The starting design is a 69-residue minibinder that lays two helices against a thiol-disulfide isomerase/thioredoxin from Actinomycetota.

Target sequence: MLAAVAMLAGCSSDPLAEQYADGTDTNYISGDGVYKEYAPDERGEPVSFEGVSDEGAAISSEDYAGSVYVVNFWYAGCPPCRLEAPDLQQLSVDNAEAGVNFLGVNTYDQEATSQAFARKFEVTYPSILDANDVAVQFAFAESVAPNAVPTTLVLDREGRVAARWSGLLSEPSILQSMIDRVLAEES

Starting design: SKRLRKRLQEFRDFIERFVEFLRQFDEFLRRRAEGEGQSNPEEDRKMLKAFIDNFEDMAADLADFLRQD

Co-folded model of the target and the binder:
Amino acid sequence: MLAAVAMLAGCSSDPLAEQYADGTDTNYISGDGVYKEYAPDERGEPVSFEGVSDEGAAISSEDYAGSVYVVNFWYAGCPPCRLEAPDLQQLSVDNAEAGVNFLGVNTYDQEATSQAFARKFEVTYPSILDANDVAVQFAFAESVAPNAVPTTLVLDREGRVAARWSGLLSEPSILQSMIDRVLAEES
Amino acid sequence: SKRLRKRLQEFRDFIERFVEFLRQFDEFLRRRAEGEGQSNPEEDRKMLKAFIDNFEDMAADLADFLRQD
């Protein structure tokens, strides 16, 4: 009798409150940004994906074959995504001559909202619209948890995830150092 | 009609954005009240500004939507 009552009380009182406890139900990562780098022998399989940008262009992982590139998971209503957008744009400009391209993956917005964000924050690199079929998010699922935005990844020349920054990009110079280390591996 | 369907879809998209904004803002306030995240005051202020900026964008989009037709 006591055990049955305790189980009923536990079930009826906790489910909704736990949805708010640590941001597991949010569309963005709450809390401080954290980062991790993977040595070449610790990297997973090359990531393969296809998508369509918010300007209608077809984009494929094969477009980046042989290059180091940066993938940023975001959406317009994500507060830390708005805070880091100028820094990501600057890093994109600073690394273009090294052959490092940036790619956004918009996880939530439709075309008009994604385009409006890019105009507002003067983002010049493309973003794939991935809210509807979730194909790119699925391709990166081993590195990016559901609703884990912002997340910024550095991919090596073989298309493997070499570095991950989860949450707000509070230290852009650290991401630059991660890019530099991956670039140096094969030159 | 195609136009009416498009207008209703645009409004539903706005409602979904607004509901998500409220959920995110509630979570932000909850985490700050409970001391989670270990943020500093400057980052909290910037985050709050980002929430307000997003709300202003949504309000402008609604105003533009209502001015059409």

The binder's first helix runs along target loops carrying Y28, Y75 and Y108. Its second covers target P79, P80 and L83 and forms salt bridges with target R82 and K120. All structures and effects described here come from computer prediction, with nothing measured. Substitutions and numbered positions always refer to the binder.

## Design 1: positions 16 and 51

E to D at position 16 shortens a residue whose backbone hydrogen-bonds to target Y108, and F to Y at 51 alters a ring resting on target P79. Predicted affinity is far lower, and no reliable pose emerges. The added hydroxyl may suit the nonpolar contact poorly, though either substitution could be responsible.

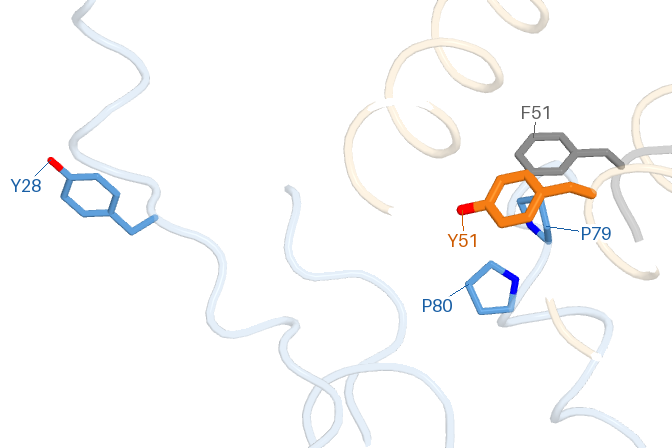
F51Y near target Y28, P79 and P80, with the old side chain gray, the new one orange and target residues blue. Throughout, dashed lines are the polar contacts of just the one model drawn; some don't hold up in repeat predictions, and the text doesn't count them.

## Design 2: positions 17, 20 and 26

The substitutions are R to S at position 17, E to Q at 20 and D to I at 26. R17 grazes target Y108 and T113, E20 hydrogen-bonds to target N27, and D26 has no lasting contact. The design ranks about the same and is not kept. In a shifted pose, S17 hydrogen-bonds to target D109 and Q20 lies against target Y75 and Y108, but binder D53 loses its salt bridges. Gains and losses may cancel.

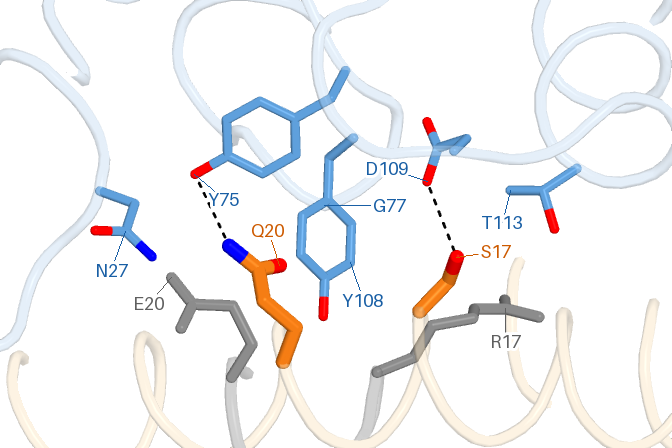
E20Q and R17S with target N27, Y75, Y108 and D109.

## Design 3: positions 53 and 57

D to Q at position 53 and D to W at 57 replace the aspartates paired with target R82 and K120. The modelled interaction gets much weaker, with no dependable placement. Neutral side chains cannot form salt bridges, which is the likely cost.

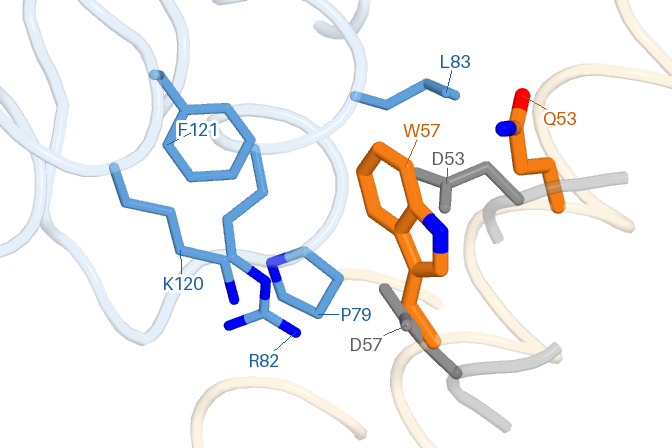
D57W and D53Q beside target R82, K120 and F121.

## Design 4: positions 26, 36 and 50

D to G at position 26 and E to D at 36 change residues without steady target contacts, while A to P at 50 changes one nestled against target P79 and L83. The design ranks far worse, and its pose is uncertain. Glycine and proline both tend to destabilize helices, so the fold may suffer.

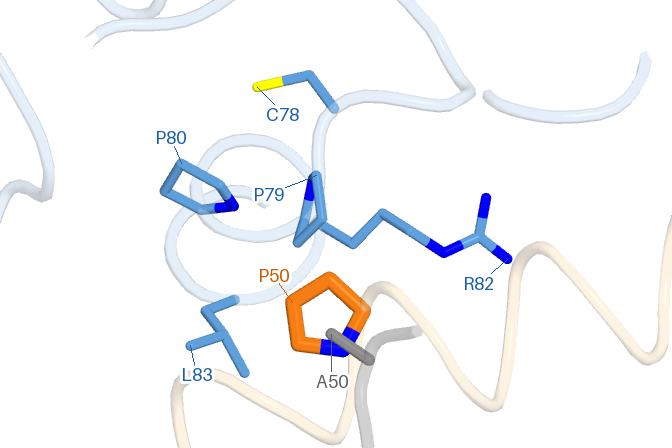
A50P laid onto the earlier pose, near target P79 and L83.

## Design 5: positions 23 and 31

R to K at positions 23 and 31 swaps arginines that only brush the target, around its D25 and D22 respectively. Predicted affinity is essentially unchanged, and the starting design stays. The pose moves and neither lysine finds a steady partner, suggesting that these arginines contribute little.

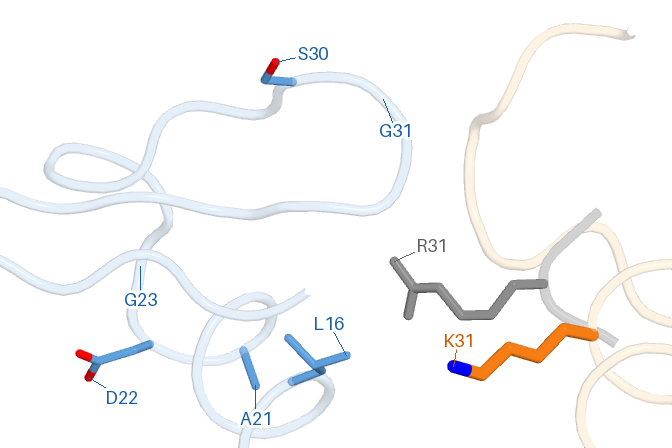
R31K near target A21, D22 and S30.

## Design 6: positions 17, 51 and 53

This design combines R to H at position 17, F to E at 51 and D to F at 53. The old residues respectively skim target Y108 and T113, cover target P79, and pair with target R82 and K120. It is expected to be a far weaker binder and cannot be placed reliably. A charge on a nonpolar patch and a ring in place of an acid are both plausible mismatches.

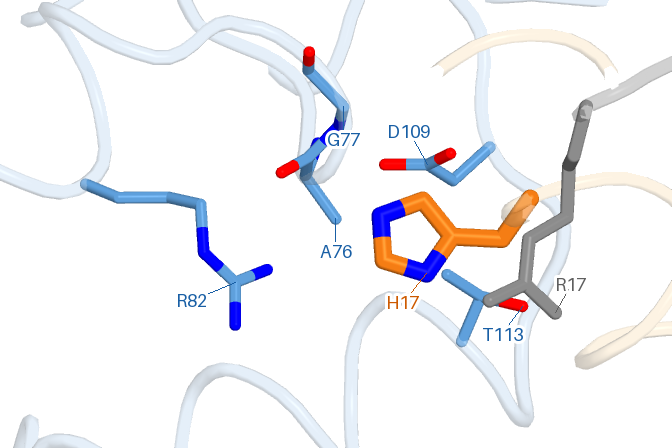
R17H with target R82, D109 and T113.

## Design 7: positions 31, 43 and 57

R to F at position 31 changes a marginal contact, E to D at 43 shortens an acid near target D32, and D to S at 57 replaces a partner of target R82 and K120. The modelled interface deteriorates sharply, leaving no trustworthy pose. Losing the charge at 57 is a likely contributor.

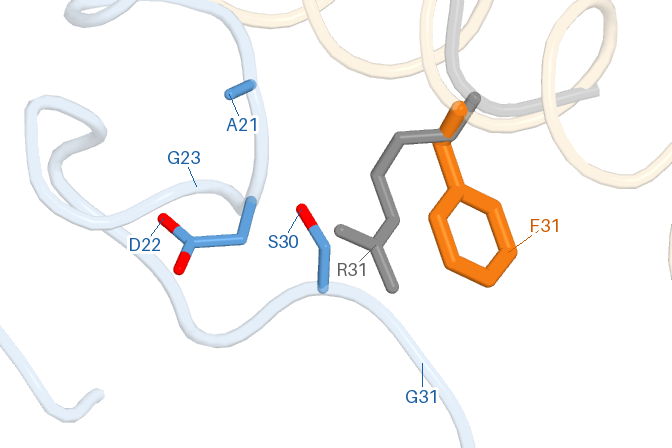
R31F laid onto the earlier pose, near target A21, D22 and S30.

## Design 8: positions 50 and 57

A to M at position 50 enlarges the residue against target P79 and L83, and D to A at 57 removes an acid bridging to target R82 and K120. Predicted affinity is much lower, and the placement is unresolved. Methionine may crowd a close fit, but the missing acid could also explain this.

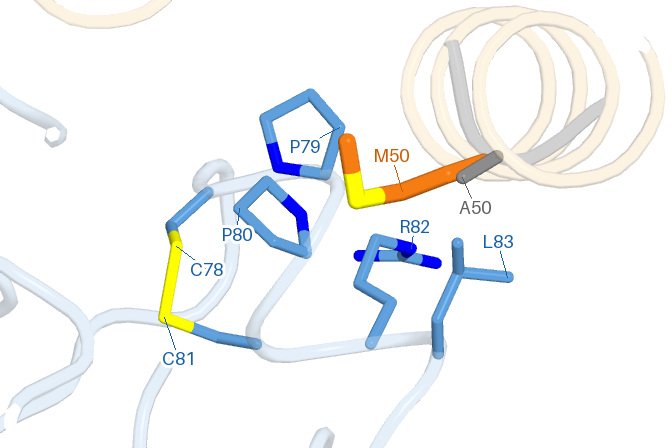
A50M laid onto the earlier pose, among target P79, R82 and L83.

## Design 9: positions 38 and 51

Q to W at position 38 changes a loop residue just reaching target D32, and F to N at 51 replaces the ring on target P79. The design ranks worse and has no convincing pose. Small, polar asparagine probably covers the proline less well.

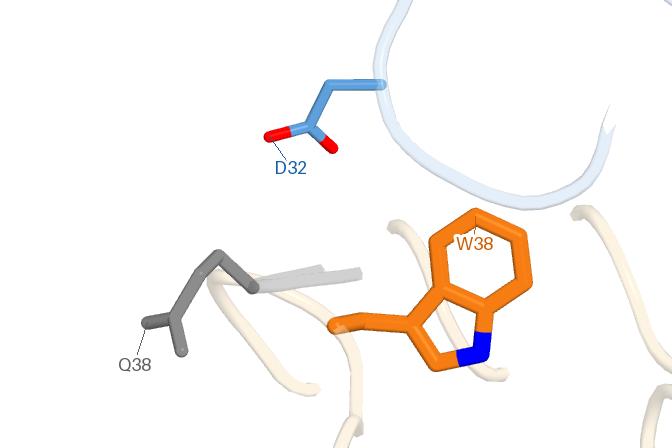
Q38W laid onto the earlier pose, near target D32.

## Design 10: positions 26 and 53

D to E at position 26 lengthens a residue with no regular target partner, while D to Y at 53 replaces an acid facing target R82 and K120. The modelled interaction gets far weaker, without a dependable pose. The lost charge at 53 is the likelier cause, since position 26 lies outside the interface.

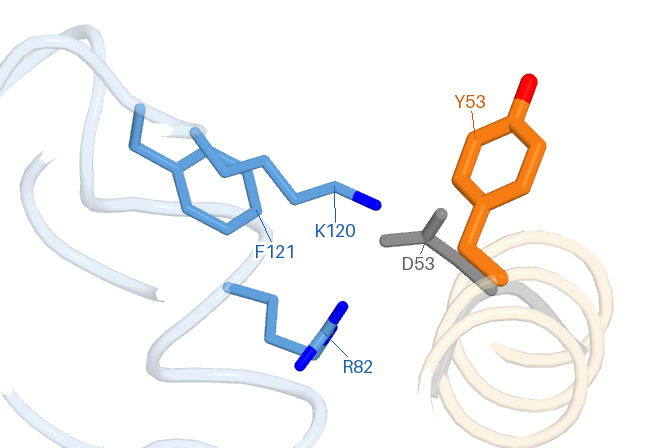
D53Y laid onto the earlier pose, beside target R82, K120 and F121.

## Design 11: positions 27, 43 and 46

The substitutions are E to N at position 27, E to M at 43 and K to I at 46. E27 leans on target Y20 and T26, E43 sits near target D32, and K46 lies against target L83. A weaker binder is expected, and the pose is unsettled, so contacts offer no explanation.

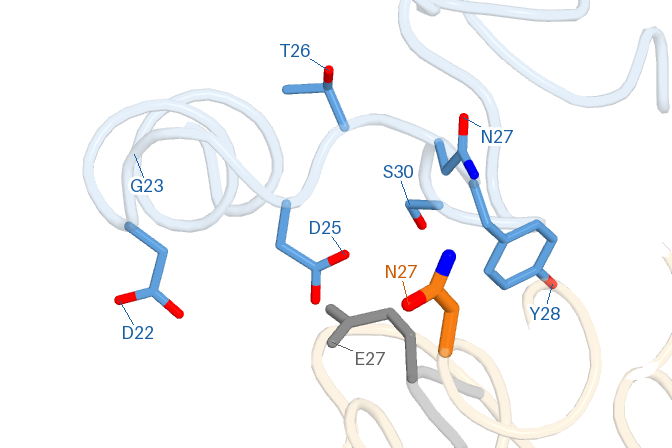
E27N near target T26, N27 and Y28.

## Design 12: positions 16 and 54

E to R at position 16 reverses the charge of the residue whose backbone bonds to target Y108. N to I at 54 replaces a polar residue against target G77 and R82. Predicted affinity is far higher, making this the best design so far.

The pose shifts, R16 keeps the backbone bond, and I54 adds target P79 to its neighbours. Isoleucine plausibly suits the proline ring and the hydrocarbon stretch of the arginine, although R16 may share the credit. Both substitutions carry forward.

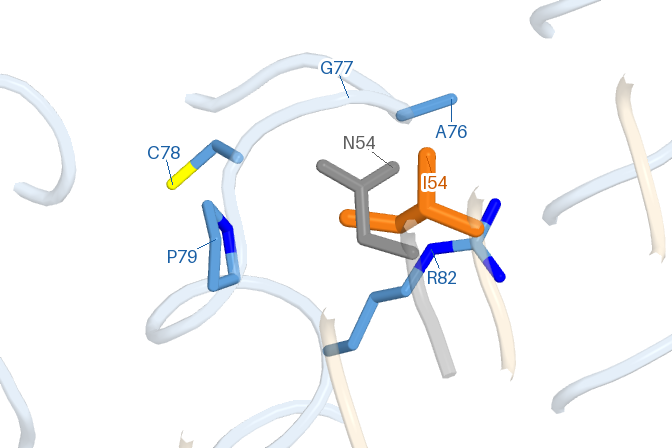
N54I against target G77, P79 and R82.

## Design 13: positions 20, 46 and 54

Next come E to T at position 20, K to R at 46 and I to D at 54. E20 now hydrogen-bonds to target Y75 and lies against target Y108, K46 touches target L83, and I54 covers target G77, P79 and R82. The design ranks far worse than design 12.

R46 keeps its contact, but T20 hardly reaches the target and binder R16 loses its backbone bond. D54 gains a salt bridge with target R82 while leaving target G77 and P79. The new charge pair apparently cannot offset these losses.

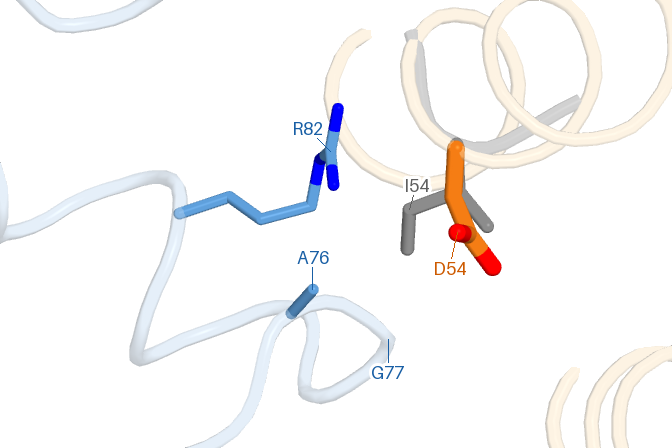
I54D near target G77 and R82, with the old binder laid onto the new pose.

## Design 14: positions 31, 46 and 53

R to Q at position 31 changes a residue now free of steady contacts, K to E at 46 reverses the charge beside target L83, and D to E at 53 lengthens a partner of target R82 and K120. The modelled interface deteriorates. Q31 hydrogen-bonds to target S30 and E46 still touches target L83, but E53 pairs only with target R82. Side-chain length may matter here alongside charge.

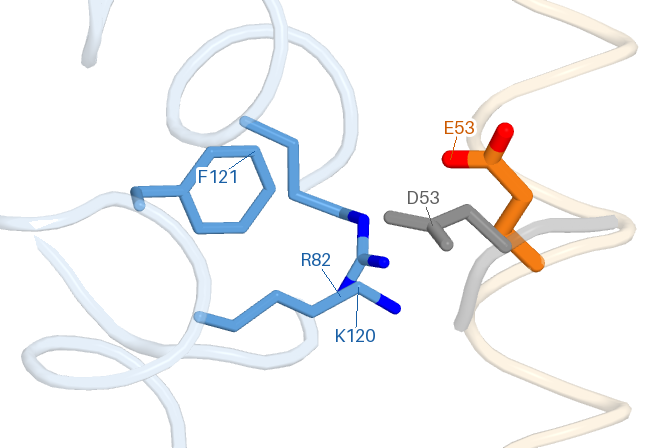
D53E with target R82, K120 and F121.

## Design 15: positions 16, 36 and 51

This design makes R to Y at position 16, E to R at 36 and F to Y at 51. R16 bonds through its backbone to target Y108, E36 has no steady partner, and F51 rests on target P79. It is expected to be a much weaker binder.

Y51 stays on target P79 and hydrogen-bonds to target Y28, but the pose moves. Y16 loses the backbone bond, and binder K46 leaves target L83. These losses may outweigh the new bond.

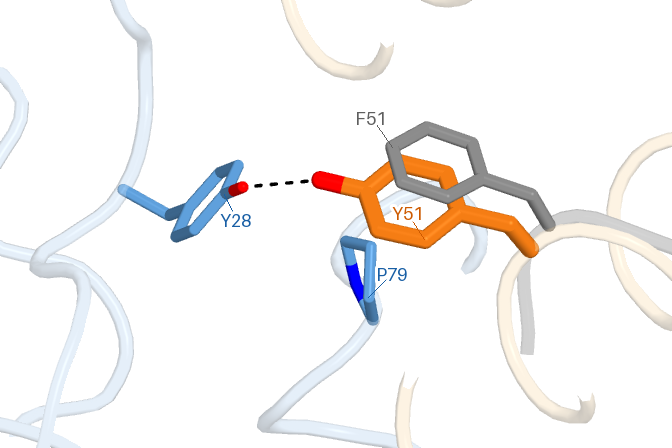
F51Y with target Y28 and P79.

## Design 16: positions 13, 20 and 47

D to E at position 13 extends a residue grazing target Q110, E to Q at 20 neutralizes one against target Y75 and Y108, and M to L at 47 reshapes one covering target P79, P80 and L83. The modelled interaction gets stronger, and this becomes the best design so far.

Q20 and L47 preserve their contacts, while E13 settles against target Q110. As the pose adjusts, binder R16 packs against target Y108 and hydrogen-bonds to its backbone, and binder E43 reaches target L168. A closer overall fit probably helps, with no single substitution isolated.

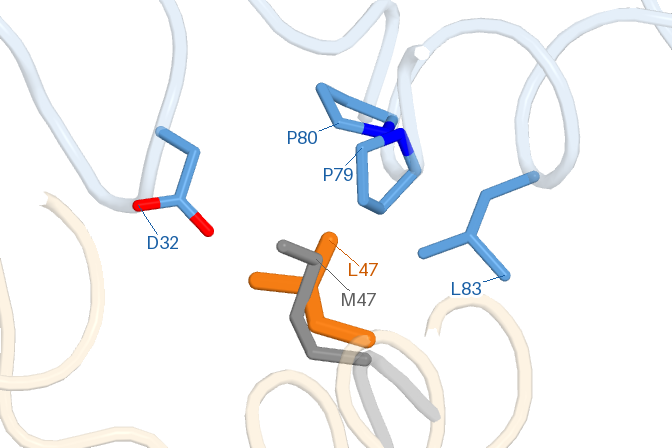
M47L beside target P79, P80 and L83.

## Design 17: positions 24 and 43

Q to N at position 24 shortens a residue that now only skims target Y75 and G77. E to L at 43 replaces an acid touching target L168 near target D32. The modelled interface improves over design 16, and both substitutions are kept.

N24 hydrogen-bonds to target Y75 and the backbone of target G77, and binder R17 gains a bond to target T113. L43 keeps the leucine contact without the like-charge repulsion. Either substitution could help, though removing that acid was not enough amid the other changes in design 11.

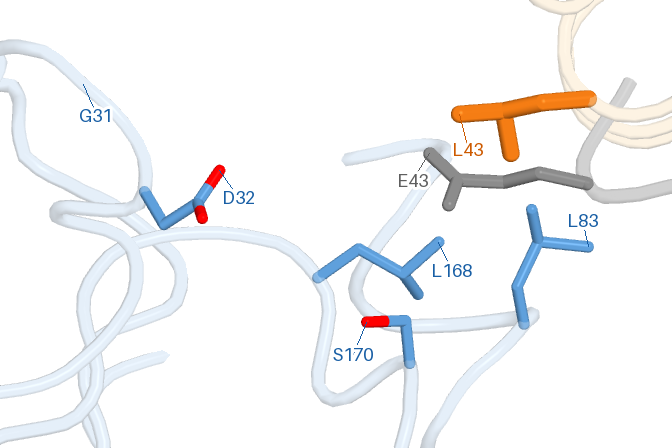
E43L near target D32 and L168.

## Design 18: positions 17 and 20

R to A at position 17 trims the residue bonded to target T113, and Q to K at 20 replaces the amide bonded to target Y75. Predicted affinity is lower than for design 17. A17 has no lasting contact, and K20 stays against the target tyrosines but hydrogen-bonds to target N27 instead. Either lost bond may account for the decline.

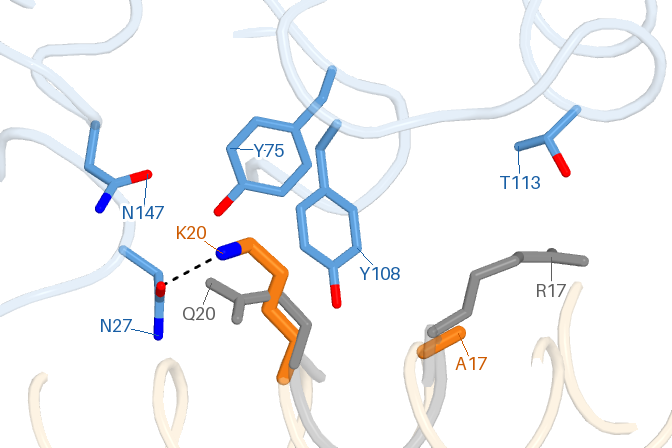
Q20K and R17A with target N27, Y75, Y108 and T113.

## What the target wants

Design 17 is the best overall, ranking far better than the start, with a confidently predicted interface.

Final sequence: SKRLRKRLQEFREFIRRFVQFLRNFDEFLRRRAEGEGQSNPELDRKLLKAFIDIFEDMAADLADFLRQD

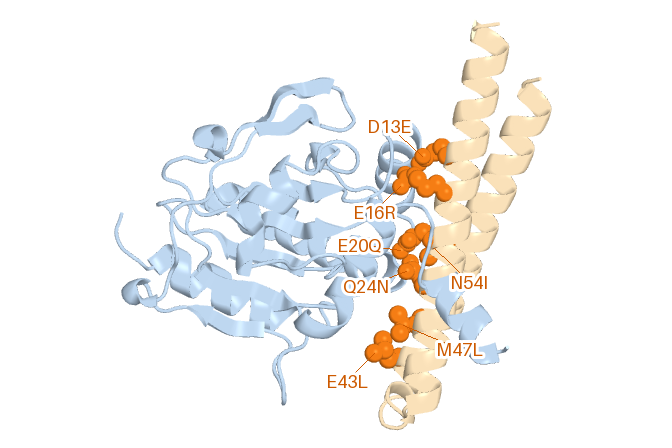
The final complex, with the target pale blue, the binder pale orange and side chains that differ from the start as orange spheres.

On the binder's second helix, the predictions favor nonpolar side chains around target P79: L47, a small A50, F51 and I54. Beside them, L43 meets target L168 and K46 lies on target L83. Aspartates at 53 and 57 complement target R82 and K120, and every design replacing either one ranks worse.

On the first helix, they favor polar residues of suitable reach: E13 at target Q110, R16 at target Y108, R17 at target T113, and the amides Q20 and N24 at target Y75.

The predictions argue against polar replacements at 51 and 54, proline or bulk at 50, an acid near target D32, and new polar contacts made at the expense of existing packing. Because substitutions were always tested together, these preferences are inferences from combinations.